The target is a DUF1990 domain-containing protein from Corynebacterium.

Target sequence: MINYPPHLKLTTLDLAKGSRSHLVSPWRVLDESRVLGHGRQTFARASEKLLCWQVHEEAGMKVTAHEGWVELKCGPTTNECDILLIDAQPAHTIMVYGTRARHLASGEEAFIISIDSHDTVTGRCVAFSQPNHWITTLGAPAARWAQRRITQRYLAAMARQ

Starting binder sequence: MNKEDLEELARALKRGDKKKTRKLFKKIRKKDKLSATHLLAVVAGYLAMIIGAAFKIYFDDNNIKIEPSGSSSKNLSFIKRLFSELLLEDN

Co-folded model of the target and the binder:
Amino acid sequence: MINYPPHLKLTTLDLAKGSRSHLVSPWRVLDESRVLGHGRQTFARASEKLLCWQVHEEAGMKVTAHEGWVELKCGPTTNECDILLIDAQPAHTIMVYGTRARHLASGEEAFIISIDSHDTVTGRCVAFSQPNHWITTLGAPAARWAQRRITQRYLAAMARQ
Amino acid sequence: MNKEDLEELARALKRGDKKKTRKLFKKIRKKDKLSATHLLAVVAGYLAMIIGAAFKIYFDDNNIKIEPSGSSSKNLSFIKRLFSELLLEDN
Repeated sequence: MINYPPHLKLTTLDLAKGSRSHLVSPWRVLDESRVLGHGRQTFARASEKLLCWQVHEEAGMKVTAHEGWVELKCGPTTNECDILLIDAQPAHTIMVYGTRARHLASGEEAFIISIDSHDTVTGRCVAFSQPNHWITTLGAPAARWAQRRITQRYLAAMARQ
Repeated sequence: MNKEDLEELARALKRGDKKKTRKLFKKIRKKDKLSATHLLAVVAGYLAMIIGAAFKIYFDDNNIKIEPSGSSSKNLSFIKRLFSELLLEDN
């Protein structure tokens, strides 16, 4: 089960559409994008890397896939996440997961690969998160820095051939 | 994961070859130790790219809901039924 309120499920997709007002403190939002290249082959490569968890592996994670959920190990941390949505379309690929079980944080993350009418391929990560524990509340600036760094690694992995 | 096998699986699905589709699905799962959920996600991506199909796969605690759409609804109905059967076999 996700460890945050069920009514917030898929709120990352609302944020991606530009809906802004539904999250309040202590929820923090991250929305980062990168042009990955051009053309259908670029779109296909990035989408495959995302769906096969290669984006996460190249970002430095050890991924263990289970039925309907995933374990993501990065350094000393282990995050267990429920898969919420796979949206596979000719012009976009979206994967959304949310934290499950008792972690030091709660959050949801959407990974979006899209191709527009000019054949520009864009990778995007949209997330909301909050600390679940007094220890992570005290370390929140470091945790935000780490999340931004990991997100930049995801985007770089999406772009890398 | 073997891209050649995934592409052959997607081609078998596109032409409606039920027998070859089942054979390839089981081969890939066994060889790559993938959960049926994660193989379904990868195949949905390939189908979207190859035949222009559109899949939304929602995961609920108790259910997986697959909403296929796109230009080839006949193949999508077969694909939806096949994936549901394979997920039930694992659970």

Every structure and binding outcome here is a computed prediction; none has been measured.

## Round 1

Mutate the binder's phenylalanine 55 to valine. Determine whether the variant retains, exceeds or falls short of the binding of the parent sequence, the best design so far.

Prediction: It retains it. Either residue, in the binder's first strand, hydrogen-bonds backbone to backbone with target Ala88, so the ring seems dispensable. The parent stays.

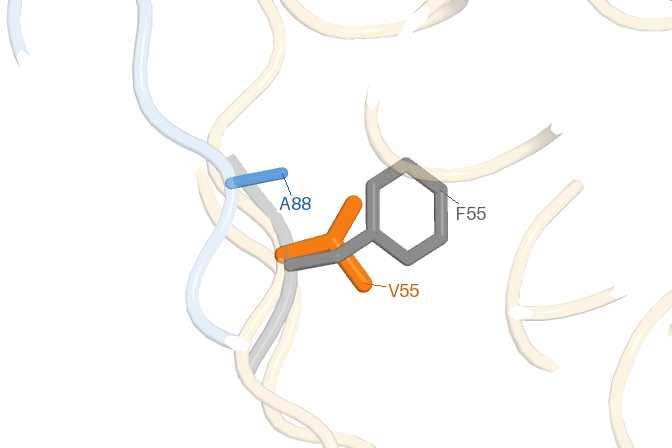
Phenylalanine 55 to valine beside target Ala88, with the old side chain gray, the new one orange and target residues blue. Here and below, any dashes link polar atoms that lie close in one sampled model; the text counts only contacts that most of the models share.

## Round 2

Are methionine 1 to isoleucine, isoleucine 57 to tryptophan and phenylalanine 59 to arginine expected to increase affinity?

Prediction: No, a large decrease is expected. In the parent, Met1 grazes target Cys52, Ile57 pairs with target Ile86, and Phe59 packs against target Ile83, Leu84 and Ile86. The variant cannot be placed reliably; a charge on that hydrophobic patch is one plausible cause.

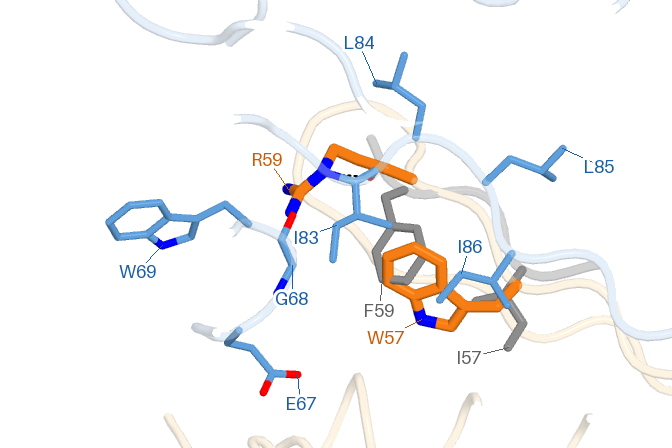
Phenylalanine 59 to arginine and isoleucine 57 to tryptophan near target residues 83–86.

## Round 3

Do alanine 41 to glycine and alanine 53 to leucine make a stronger or weaker binder?

Prediction: Weaker, with no dependable model of the complex. Ala41, in the binder's third helix, rests on target Ile86, while loop residue Ala53 only skims target residues 88–90. Glycine may cost both packing and helix stability.

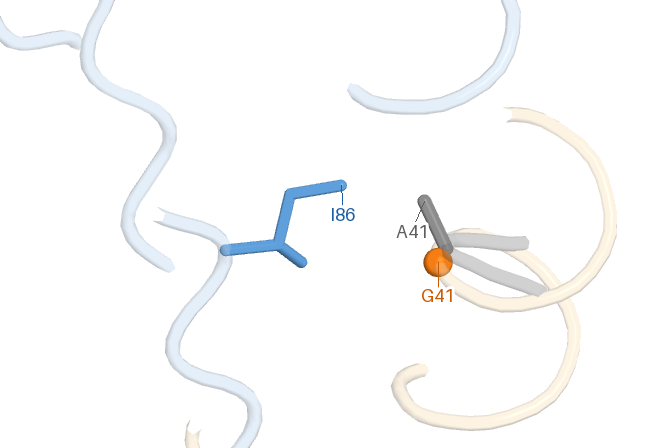
Alanine 41 to glycine beside target Ile86.

## Round 4

Does binding survive alanine 48 to leucine, tyrosine 58 to tryptophan and phenylalanine 59 to leucine intact?

Prediction: No, it weakens greatly, and the binder's position becomes uncertain. Ala48 sits against target Ala88 and Gln89, and Tyr58 against target Leu10 and Leu85. With Phe59 also replaced, three packing sites change, and any could be responsible.

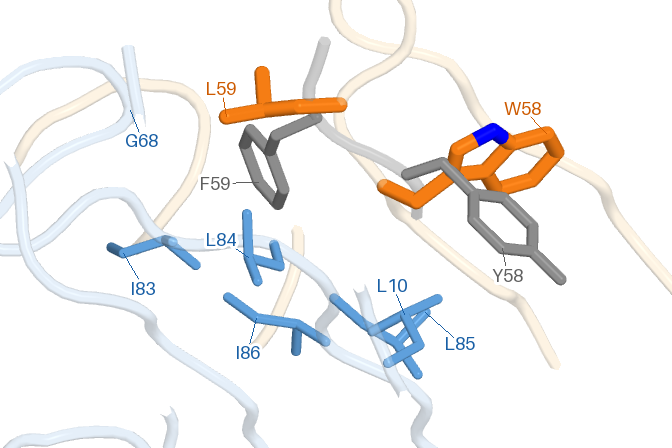
Phenylalanine 59 to leucine and tyrosine 58 to tryptophan near target Leu10 and residues 83–86.

## Round 5

With only alanine 48 to leucine, would the binder hold on more firmly?

Prediction: No, less firmly, and no trustworthy arrangement emerges. Leucine is probably too bulky where the third helix meets target Ala88 and Gln89. The larger loss in round 4 suggests its strand mutations did additional harm.

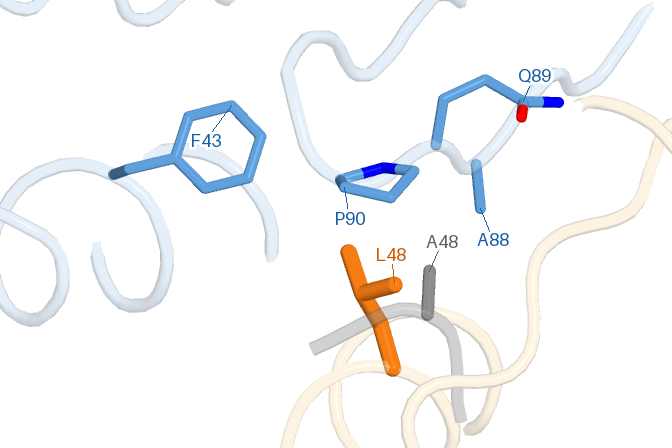
Alanine 48 to leucine near target Ala88, Gln89 and Pro90.

## Round 6

Mutate serine 35 to arginine and threonine 37 to arginine. Determine how binding compares with the parent's.

Prediction: It falls short. At the start of the third helix, Ser35 hydrogen-bonds to target His66's backbone and Thr37 to target Glu67. The variant has no reliable placement. Despite the nearby negative charge, long arginines may be unable to replace these short-range bonds.

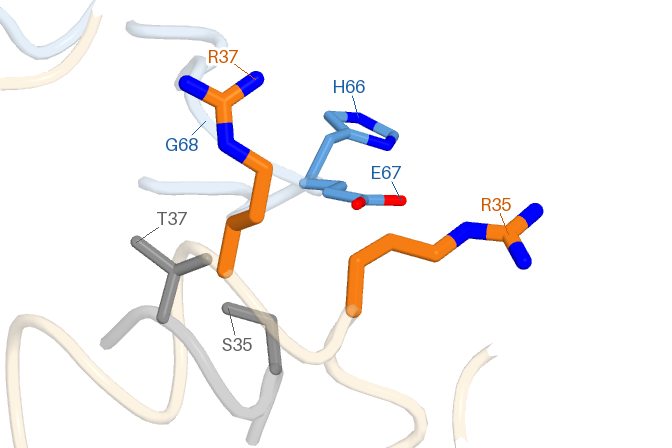
Serine 35 and threonine 37, each to arginine, near target His66 and Glu67.

## Round 7

Is alanine 44 to leucine expected to increase affinity?

Prediction: No, a large decrease is expected. Ala44, in the third helix, scarcely reaches target Ala88, and with leucine the docking is uncertain. A light contact apparently need not mean spare room.

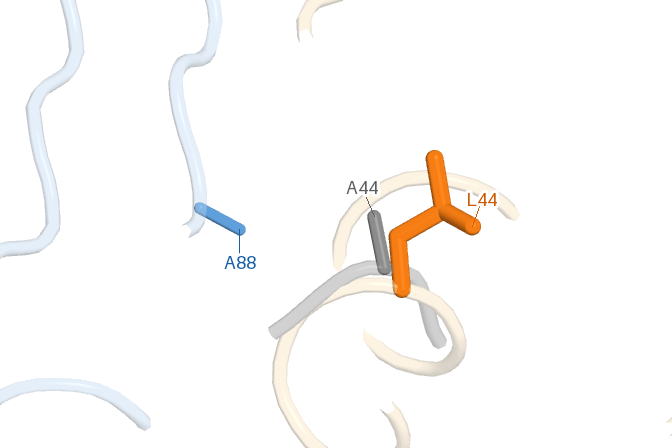
Alanine 44 to leucine beside target Ala88.

## Round 8

Do tyrosine 46 to tryptophan, isoleucine 57 to valine and phenylalanine 59 to aspartate give stronger or weaker binding?

Prediction: Much weaker, without a credible bound model. Tryptophan lacks the hydroxyl of Tyr46, which hydrogen-bonds to target Glu48. Valine shortens a pairing strand residue, and aspartate puts charge where Phe59 meets hydrophobic residues. Each could contribute.

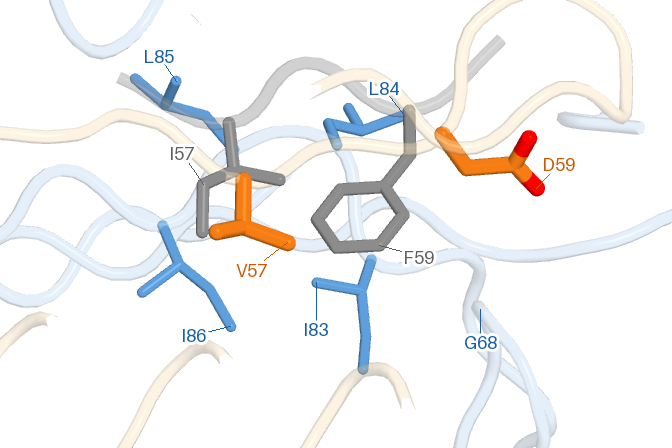
Phenylalanine 59 to aspartate and isoleucine 57 to valine near target residues 83–86.

## Round 9

Does binding survive alanine 48 to glutamine, phenylalanine 59 to leucine and aspartate 60 to asparagine intact?

Prediction: No, it weakens, and the new contacts cannot be read reliably. Position 48 again grows, position 59 loses its ring, and Asp60 loses its charge near target Lys9. The parent is still the starting sequence.

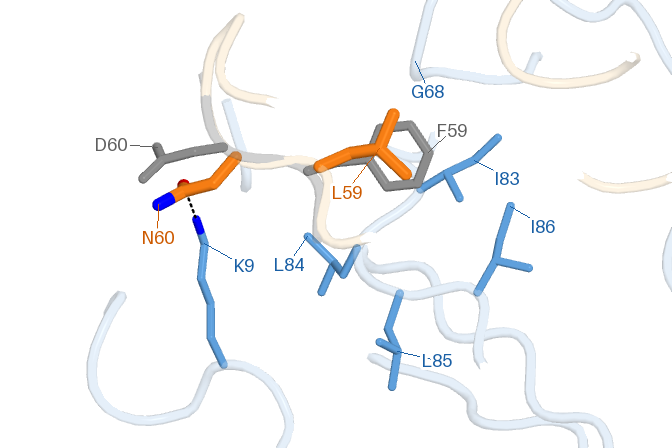
Phenylalanine 59 to leucine and aspartate 60 to asparagine near target Lys9 and residues 83–86.

## Round 10

With methionine 49 to glutamine, would the binder hold on more firmly?

Prediction: Yes, more firmly. Met49, in the third helix, packs against target Ala44. Glutamine keeps that contact, reaches target Phe43 and hydrogen-bonds to target Arg40, so a similar length with a polar tip seems to suit this spot. The variant becomes the parent.

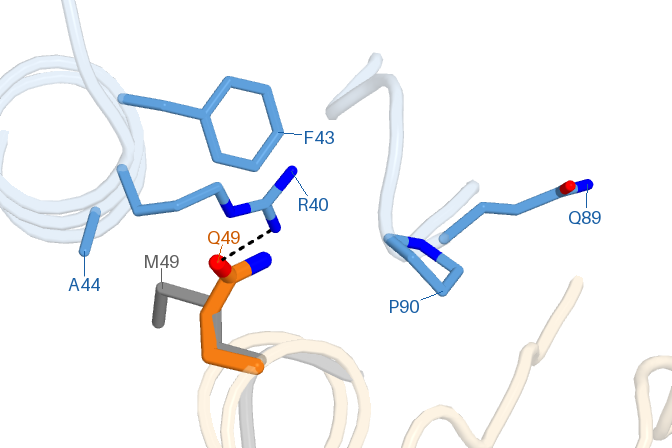
Methionine 49 to glutamine near target Arg40, Phe43 and Ala44.

## Round 11

Mutate methionine 1 to phenylalanine, histidine 38 to glutamate and alanine 54 to glycine. Determine how binding compares with the parent's.

Prediction: It exceeds it. Phe1 settles on target Cys52, where Met1 had no steady contact. Glu38 packs against target Trp53 and Ala65, which His38 only brushed, and Ala41 gains target Leu51. These gains may outweigh Gly54's looser contact with target Gln89. All three mutations carry forward.

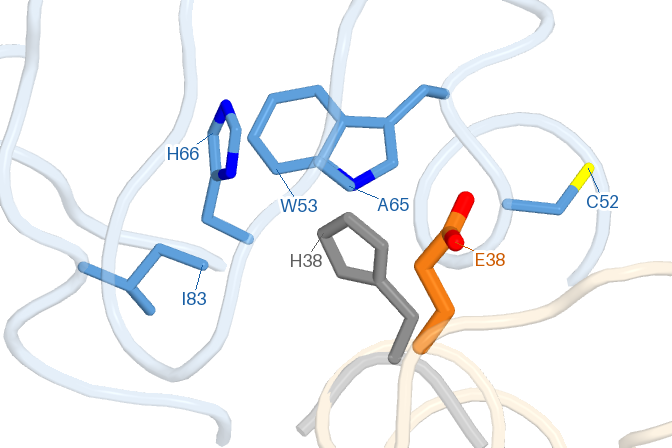
Histidine 38 to glutamate near target Trp53 and Ala65.

## Round 12

Are glutamine 49 to proline, tyrosine 58 to asparagine and asparagine 91 to aspartate expected to increase affinity?

Prediction: No, a large decrease is expected. Pro49 still meets target Phe43 but loses the bond to target Arg40 and may distort the helix. Asn58 gives up Tyr58's packing on target Leu10 and Leu85. Position 91 makes no steady contact either way, and binder Arg29 loses its salt bridge to target Glu67. The parent stays.

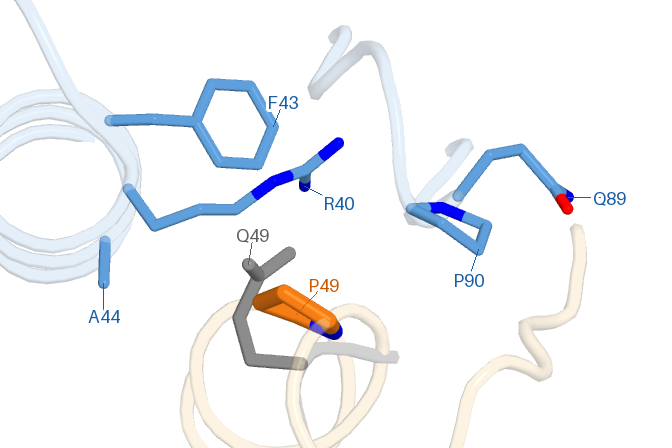
Glutamine 49 to proline near target Arg40 and Phe43.

## Round 13

Do phenylalanine 55 to valine and the binder's glutamate 67 to glutamine give stronger or weaker binding?

Prediction: Stronger. Val55 keeps the backbone bond to target Ala88, and position 67, in the second strand, has no steady contact before or after. Valine alone was neutral in an earlier parent, so the cause is unclear. Elsewhere, Tyr46 bonds to target Glu48, Gln49 bonds to target Gln89's backbone and binder Leu87 meets target Glu67, while Ile57 loses packing on target Ile86. Both mutations carry forward.

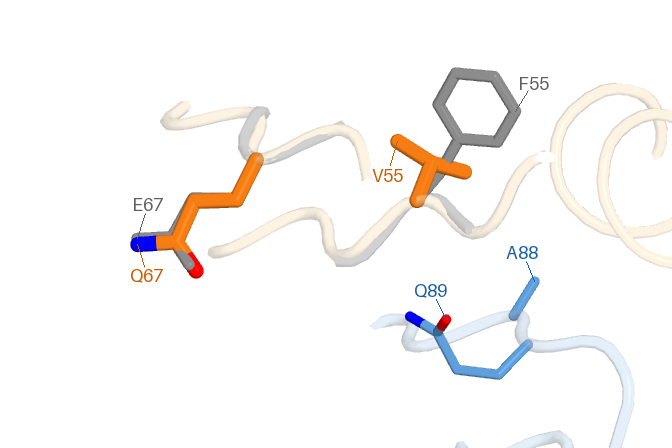
Phenylalanine 55 to valine and glutamate 67 to glutamine, with target Ala88 and Gln89.

## Round 14

Does binding survive leucine 13 to isoleucine, glycine 45 to serine and alanine 53 to leucine intact?

Prediction: Yes, and it improves, though the contacts do not explain why. Position 13, in the first helix, remains without steady contact. Ser45 brushes target Ser47 and Thr93 as well as glycine's neighbours, Leu51 and Ala88. Leu53 now grazes target Ala88, and its tolerance here casts suspicion on Gly41 in round 3. Meanwhile, Val42, Tyr46 and Ala48 lose contacts with target Cys52, Glu48 and Ala88, respectively. This becomes the parent.

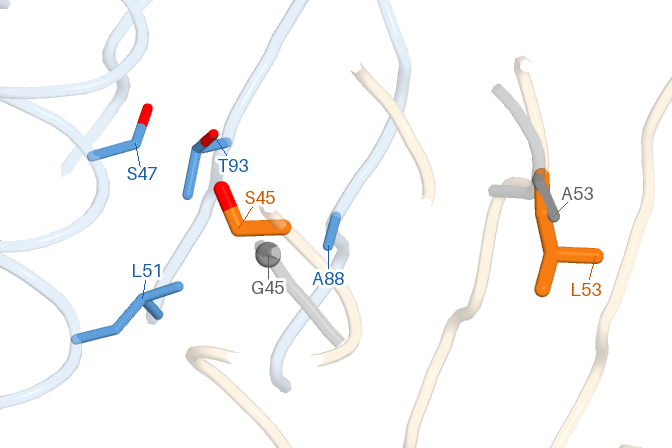
Glycine 45 to serine and alanine 53 to leucine near target Ser47, Leu51, Ala88 and Thr93.

## Round 15

With serine 35 to threonine, would the binder hold on more firmly?

Prediction: No, less firmly. Threonine packs against target Ala65 and His66, which Ser35 now only skims, but Val42 loses its packing on target Leu51. The extra methyl may nudge the third helix out of place.

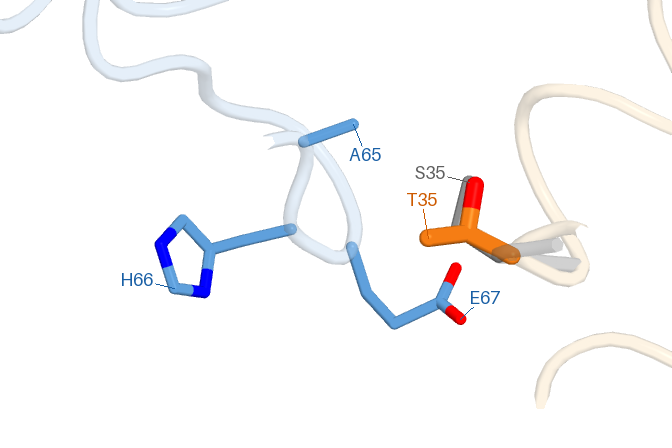
Serine 35 to threonine near target Ala65, His66 and Glu67.

## What the target wants

The best design comes from round 14 and is predicted to bind far better than the start, with a confidently modelled interface.

Final binder sequence: FNKEDLEELARAIKRGDKKKTRKLFKKIRKKDKLSATELLAVVASYLAQIIGLGVKIYFDDNNIKIQPSGSSSKNLSFIKRLFSELLLEDN

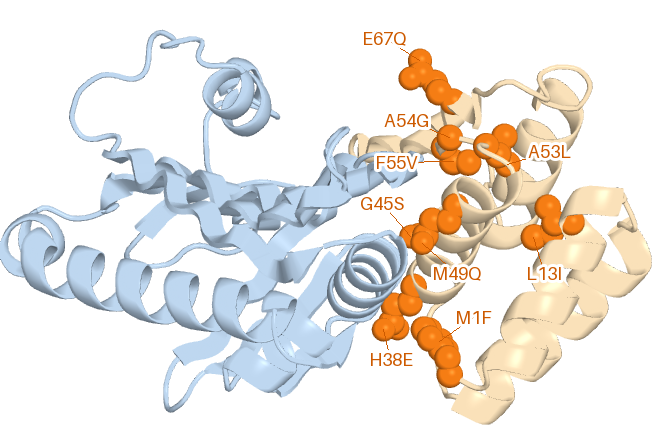
The final complex, with the target pale blue, the binder pale orange and side chains that differ from the start as orange spheres.

The predictions favor a binder strand whose residues 55, 57 and 59 pair through their backbones with target Ala88, Ile86 and Leu84. Valine suffices at 55, while Tyr58 and Phe59 cover hydrophobic target residues. Every variant replacing either aromatic fares worse, though always alongside other mutations. Salt bridges join binder Asp60 to target Lys9 and binder Arg29 to target Glu67, which also bonds with Ala36 and Thr37.

Along the third helix, the predictions favor compact side chains: Ala41 and Val42 against target Leu51, alanine at 44 and 48, and serine just before the helix at 35. Glutamine suits position 49 beside target Phe43. Phe1 on target Cys52 and Glu38 on target Trp53 add packing, although their individual benefit is untested. The changes to avoid are added bulk at 35, 44 or 48 and, less certainly, charge at 59, glycine at 41 and proline at 49.